Mutations in a minibinder against a DUF982 protein

The target is a DUF982 domain-containing protein from the Rhizobium/Agrobacterium group.

Target sequence: MIRDAVVRVSADLNWNEPVSAVSRGLVLVTINGPAEAFDFLSNEWPARQGLIFEDARKAAMDALQGASRPADARSAFITACEDAGCLVRQIASR

Starting binder sequence: SESEKKELIEQIKALLEKIRRNPELYEIVKRIINKPEVSEAIEQFIKSLIAAINGESSEEEIKEAIKKLKELIKKLEEEVKKEKQ

The two are predicted to dock like this:
């Protein structure tokens, strides 16, 4: 039986390393994969929606549909968050 | 120093958590930030908070961000009290 990628994509596609960002609502959120990234871009985006934003949103949707790798969506999402200035970088604990 | 900055950055994170944990504050924040006349100001404020959290700001800039965030939270708490009357 061929797996239905659309039905099982959200949790199975999560990234090994999450991405942290600050939402438009002033909330520090942790984004674990393409589904959460798509939701953040669509509903919580704190900046203007330019081409980099649109590329990231498309990359997240493509990953959810099995058309691209989850890692490609992560890279595009990080790039968009960096451009928008909402990316929180992990700081190693000492 | 790095230690002093780290403590200040944790304060910013705690203040953001205060908003997240209080649904009444969060709902008022959402109403304020959805007004088009404040959209650019909110974007710039978020950028300043992120720069502080990422260790890219001076101690003085981090302290100013904390001051502004505390003032915002105080105003939000006052609005919550008014809405309950």
């Amino acid at each position: 039986m061929i797996r239905d990628a659309v039905v099982r994509v959200s949790a199975d596609l999560n990234w090994n390393e999450p991405v942290s960002a600050v939402s438009r609502g002033l909330v520090l959120v942790t984004i674990n994969g393409p589904a959460e990234a798509f939701d953040f871009l669509s509903n919580e985006w704190p900046a203007r929606q330019g081409l980099i934003f649109e590329d990231a949103r498309k990359a997240a949707m493509d990953a959810l549909q099995g058309a691209s790798r989850p890692a490609d969506a992560r890279s595009a999402f990080i790039t968009a968050c960096e451009d928008a200035g909402c990316l929180v970088r992990q700081i190693a604990s000492r | 120093s790095e230690s002093e900055k780290k403590e200040l950055i944790e304060q910013i994170k705690a203040l953001l958590e205060k908003i997240r944990r209080n649904p009444e504050l969060y709902e008022i924040v959402k109403r304020i930030i959805n007004k088009p006349e404040v959209s650019e100001a909110i974007e710039q404020f978020i950028k300043s908070l992120i720069a502080a959290i990422n260790g890219e700001s001076s101690e003085e800039e981090i302290k100013e961000a904390i001051k502004k965030l505390k003032e915002l939270i105080k105003k939000l708490e006052e609005e919550v009290k008014k809405e309950k009357q």

Every structure described here, and every gain, loss or lack of change in binding, is a computational estimate rather than a measurement.

After K30Q+K70Q, the binder is predicted to hold the target much more tightly than the starting design does. Neither lysine has a lasting target contact. Q30, on helix 2, only grazes target G25, while Q70, on helix 4, stays out of the interface. Binder I46 picks up target C86, but these contacts hardly explain so large a gain. This design becomes the current lead.

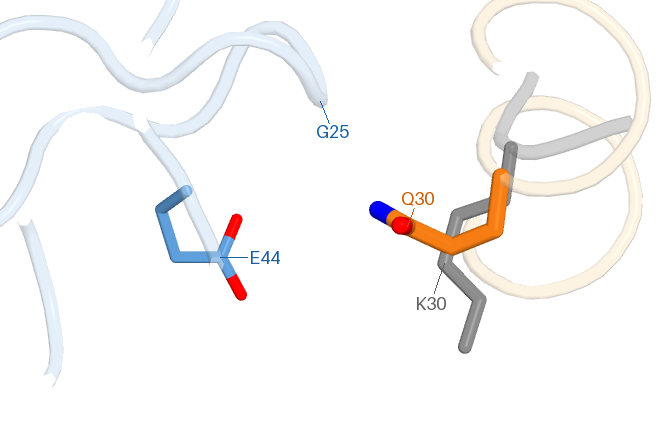
K30Q near target G25 and E44, with the old side chain gray, the new one orange and target residues blue. Throughout, dashed lines are the polar contacts of just the one model drawn; the discussion ignores those that don't recur across predictions.

I33L seems favorable to predicted binding when placed in the current lead. The backbone hydrogen bond to target R24 survives, while the side chain shifts its packing from R24 to G25 and L26, and binder N34 gains a hydrogen bond to R24. Leucine branches farther from the backbone, which may help it reach the nonpolar target L26. The mutation is carried forward.

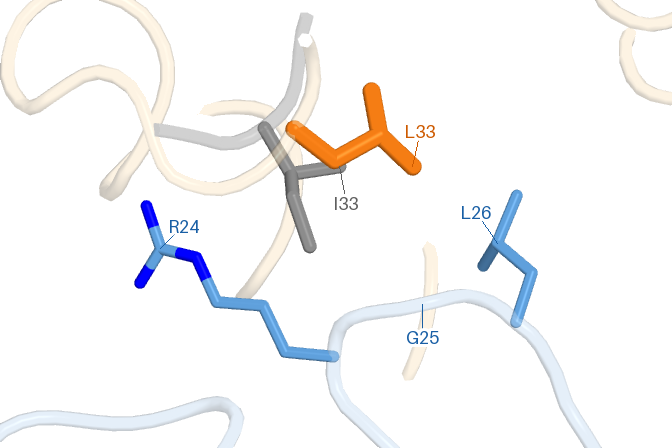
I33L with target R24, G25 and L26.

With N34Y+I42W, the prediction is much weaker binding. Y34 gives up the hydrogen bond to target R24. W42 bonds to that arginine's backbone and lies against target L26, whereas I42 only skims R24. However, binder L33 trades target L26 for R24, S39 loses its bond to R24, and I46 leaves target V22. The bulky rings may displace their neighbors, and neither is kept.

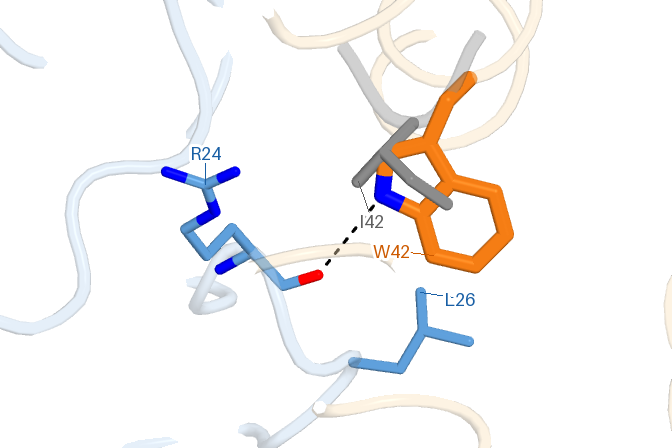
I42W with target R24 and L26.

According to the model, Q30G+I53Y sharply decreases binding. In the current lead, Q30 brushes target G25 and V27, and I53 rests on target V88. The variant cannot be placed reliably, so its contacts are unknown. Glycine could loosen helix 2, or tyrosine could be too large for the spot on V88.

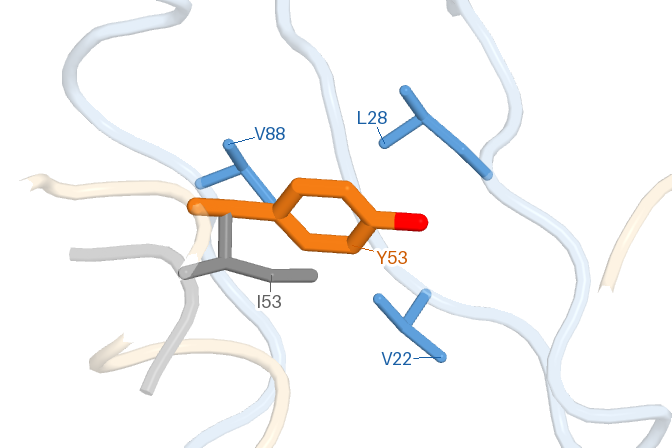
I53Y with target V22, L28 and V88.

The I50L variant shows greatly reduced predicted binding. From helix 3, I50 sits against target V22, G85, C86 and L87; leucine keeps these partners and adds V88. The contacts alone don't explain the loss, but since both side chains are hydrophobic and equal in size, I suspect this patch is sensitive to shape.

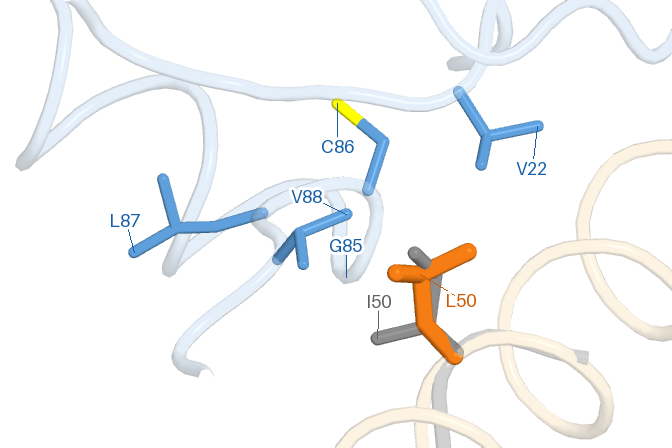
I50L with target V22, G85, C86, L87 and V88.

After K75E, the modelled grip on the target is about as tight as the current lead's. This helix 4 position makes no stable target contact with either charge. The hydrogen bond from binder N34 to target R24 disappears, suggesting that it is dispensable. The current lead stays.

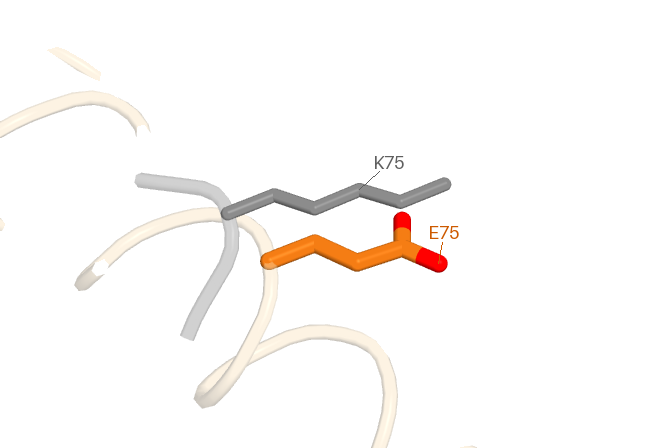
K75E, with no target residue near enough to draw.

N54D appears strongly unfavorable to predicted binding. N54 hydrogen-bonds to the backbone of target L87 and R89 and leans on V88 and R89. Aspartate bonds to the R89 and Q90 backbone instead, and farther off, binder L33 loses target G25 while S39 and I46 lose their contacts with target R24. Asparagine's amide can donate a hydrogen bond to a backbone carbonyl and a carboxylate cannot, which may be the important difference.

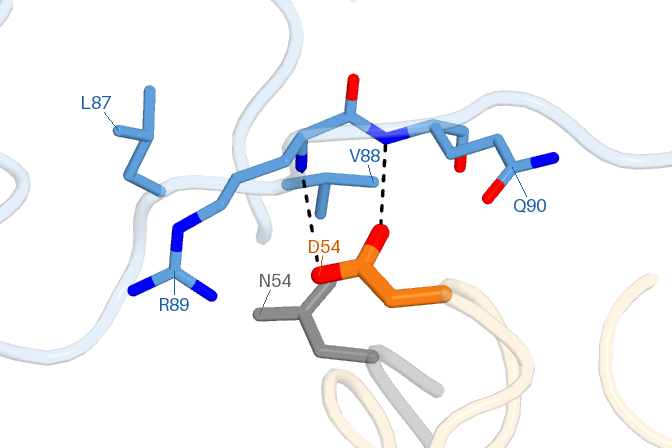
N54D with target L87, V88, R89 and Q90.

For I19N+F45K, the computed result is far poorer binding. Both original residues press against target L26, from helices 1 and 3, and the variant yields no trustworthy arrangement of the complex. Polar and charged replacements probably spoil the hydrophobic surroundings of that leucine and may also destabilize the binder, though their effects cannot be separated.

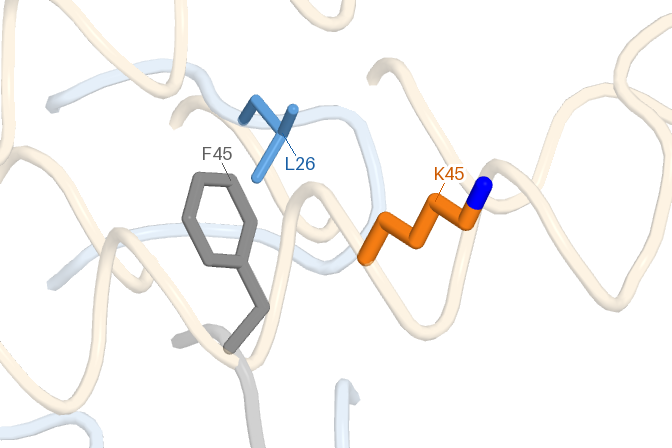
F45K near target L26, with the variant laid onto the earlier design's pose.

According to the model, E24D leaves binding essentially unaffected. Binder position 24, on helix 2, has no persistent target partner before or after, so shortening the side chain while keeping its charge presumably disturbs little. The mutation is not retained.

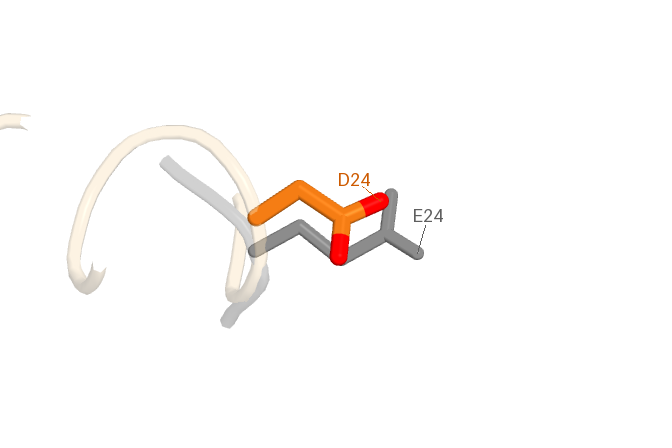
E24D, with no target residue close enough to show.

The L33E variant shows a large drop in predicted binding. Leucine's packing against target G25 and L26 gives way to contact with R24 and a hydrogen bond to the G25 backbone. Binder Y26 and Q30 gain contacts on this target loop, but S39 loses its bond to R24, and E43 loses both target A47 and a salt bridge to target R48. A carboxylate seeking polar partners here may pull the binder into a poorer position.

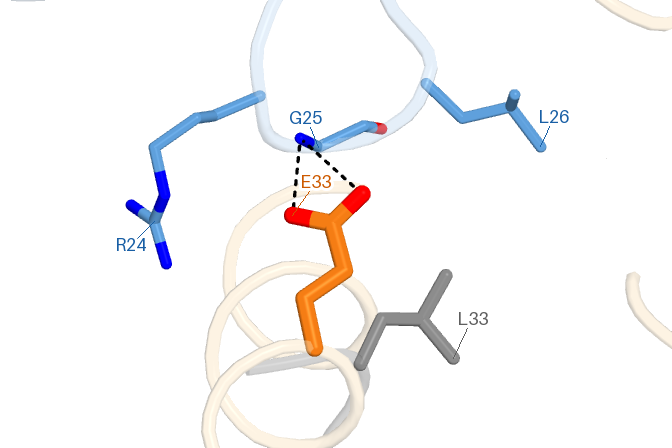
L33E with target R24, G25 and L26, the old binder laid onto the new pose.

After F45L, the binder is expected to hold on more loosely than the current lead. Phenylalanine lies against target L26, which the smaller leucine scarcely reaches. Binder I53 also leaves target V88, and S39 loses its bond to target R24. Hydrophobicity alone seems insufficient here; the ring's reach and shape probably matter too.

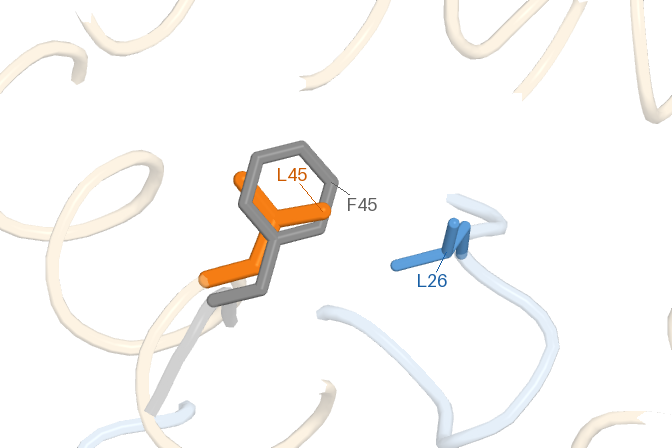
F45L beside target L26.

Placed in the current lead, E40K looks highly unfavorable to computed binding. Neither glutamate nor lysine at this helix 3 position steadily touches the target, so contacts offer no explanation. Longer-range repulsion from target arginines such as R24 and R48 is one possibility.

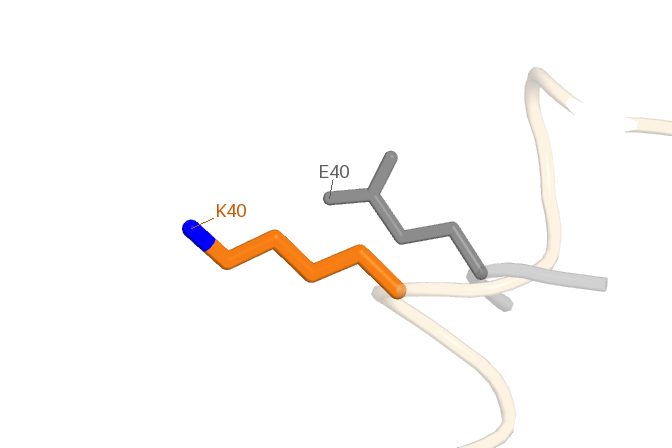
E40K, with no target residue within drawing distance.

With V29L+Q30L, predicted binding is much worse. L29 keeps valine's contact with target G25 and adds L26, while position 30 remains marginal. Meanwhile, binder L33 slips off target G25 and L26 onto R24, and N34 loses its hydrogen bond. The new leucines may crowd L33 out of a better seat.

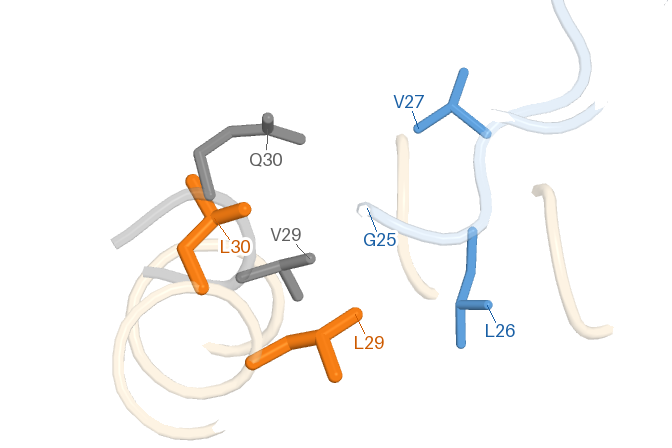
V29L+Q30L with target G25, L26 and V27.

In the model, L33K+I42L leaves binding about where it is. K33 retains the backbone bond to target R24 and exchanges packing on G25 and L26 for contact with R24 and a salt bridge to target E44. L42 settles against target R24 and L26, where isoleucine hardly engages. These gains may offset the loss of L33, but the current lead is unchanged.

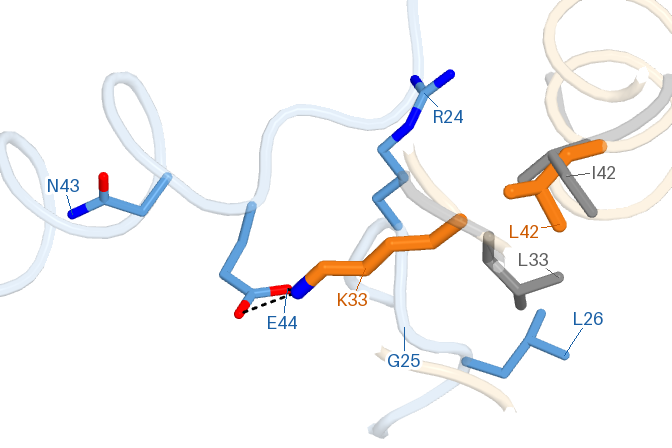
L33K+I42L with target R24, G25, L26, N43 and E44.

The I50V+K74A variant shows improved predicted binding. Valine keeps target V22, G85 and C86 and swaps L87 for V88, while binder I46 lets go of C86. Position 74, on helix 4, stays clear of the target. A compact, beta-branched residue plausibly fits the patch better, although K74A may contribute. Both mutations enter the current lead.

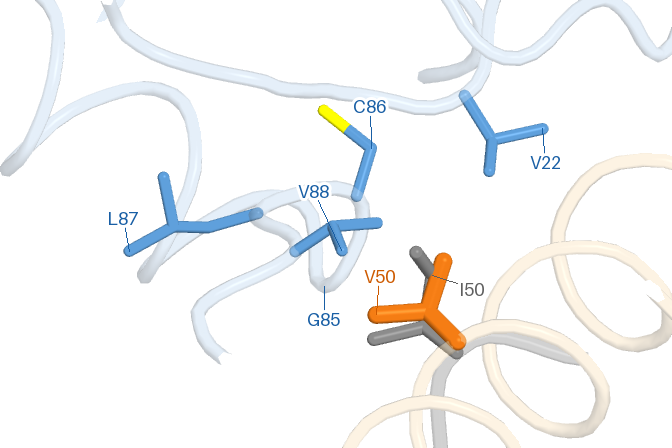
I50V with target V22, G85, C86, L87 and V88.

After Q30D+F45Y, the predicted hold is looser than the current lead's. Position 30 loses its glancing contacts with target G25 and E44, and position 45 no longer engages target L26, though binder K47 gains target A84. The tyrosine hydroxyl may be awkward in a nonpolar setting, or E44 may repel the aspartate.

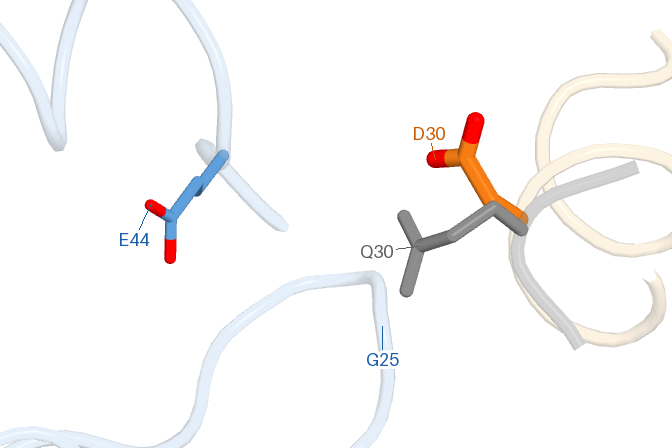
Q30D near target G25 and E44.

R20F+N34E seems inconsequential for predicted binding and is not kept. F20 rests on target V27 as arginine does, suggesting that either a ring or an aliphatic stem can serve. E34 merely brushes target R24, without asparagine's hydrogen bond. Elsewhere, binder I46 regains target C86 and V29 loses target G25.

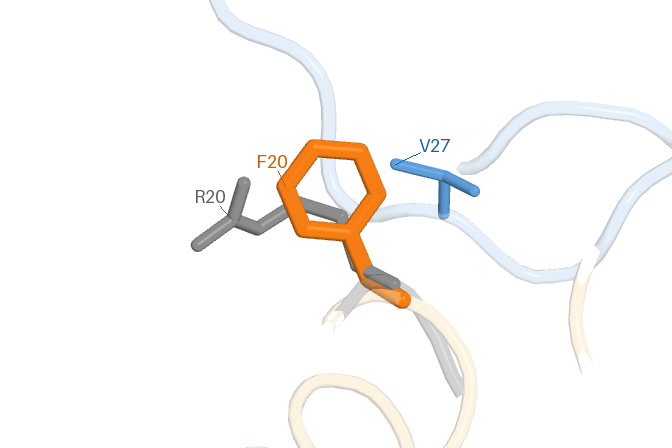
R20F beside target V27.

For Q30K, computed binding comes out about the same. Lysine skims target G25 and E44 as glutamine does, and binder Y26 gains a hydrogen bond to E44. Restoring the starting residue costs little in this background, which cautions against crediting glutamine alone for the earlier K30Q+K70Q gain. Q30 stays.

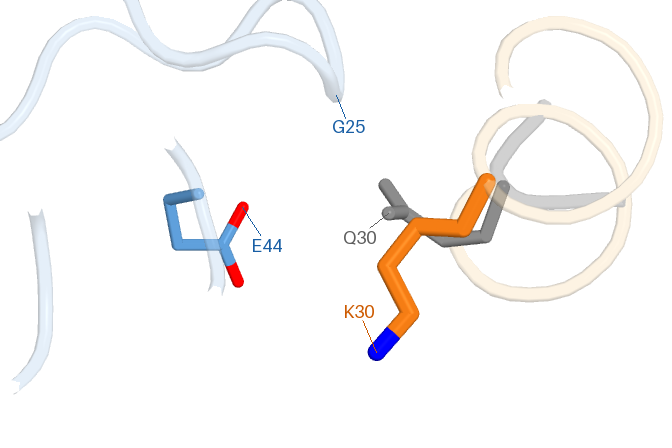
Q30K near target G25 and E44.

According to the model, V50F+E56H greatly decreases binding, and no dependable bound structure emerges. Phenylalanine may overfill valine's place against target V22, G85, C86 and V88, while histidine removes the negative charge that pairs with target R89. Either could account for the loss.

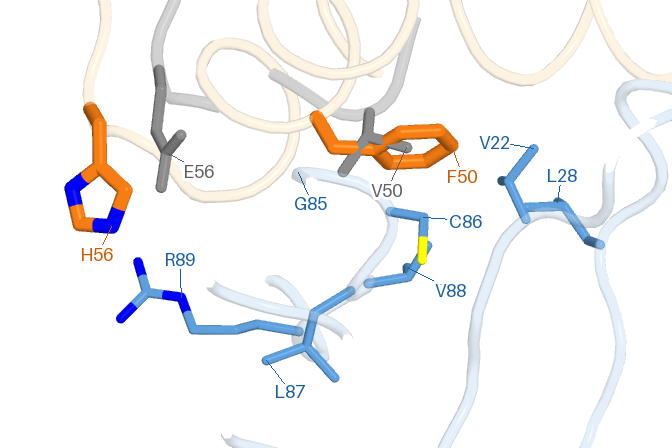
V50F+E56H with target V22, L28 and G85 through R89.

The best design overall carries K30Q+I33L+I50V+K70Q+K74A. It is predicted to bind far better than the starting design, with a confidently modelled interface.

Final binder sequence: SESEKKELIEQIKALLEKIRRNPELYEIVQRILNKPEVSEAIEQFIKSLVAAINGESSEEEIKEAIKKLQELIAKLEEEVKKEKQ

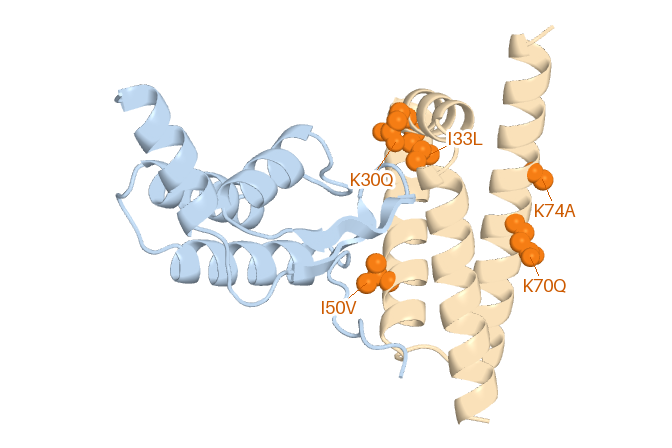
The final complex, with the target pale blue, the binder pale orange and side chains that differ from the start as orange spheres.

The predictions favor a binder that surrounds target L26 with hydrophobic side chains, here L16, I19, L33, F45 and I46, flanked by V29 on target G25 and by R20 and Y26 on target V27. Position 45 does best with phenylalanine. Position 33 prefers leucine to isoleucine and especially to glutamate, although lysine is tolerated alongside I42L. Along target G85 to R89, the favored arrangement is a compact, beta-branched residue at binder position 50, isoleucine at 53 against V88, and asparagine at 54 bonding to the backbone. Binder E56 adds a salt bridge to R89, though it is never tested alone.

The predictions argue against leucine at binder position 45 or 50, aspartate at 54 and lysine at 40. Less certainly, because they come in pairs, large aromatics at 42, 50 or 53 and polar replacements at 19 or 45 are also disfavored. An added contact is a poor guide by itself, since several designs gain one and still lose predicted affinity.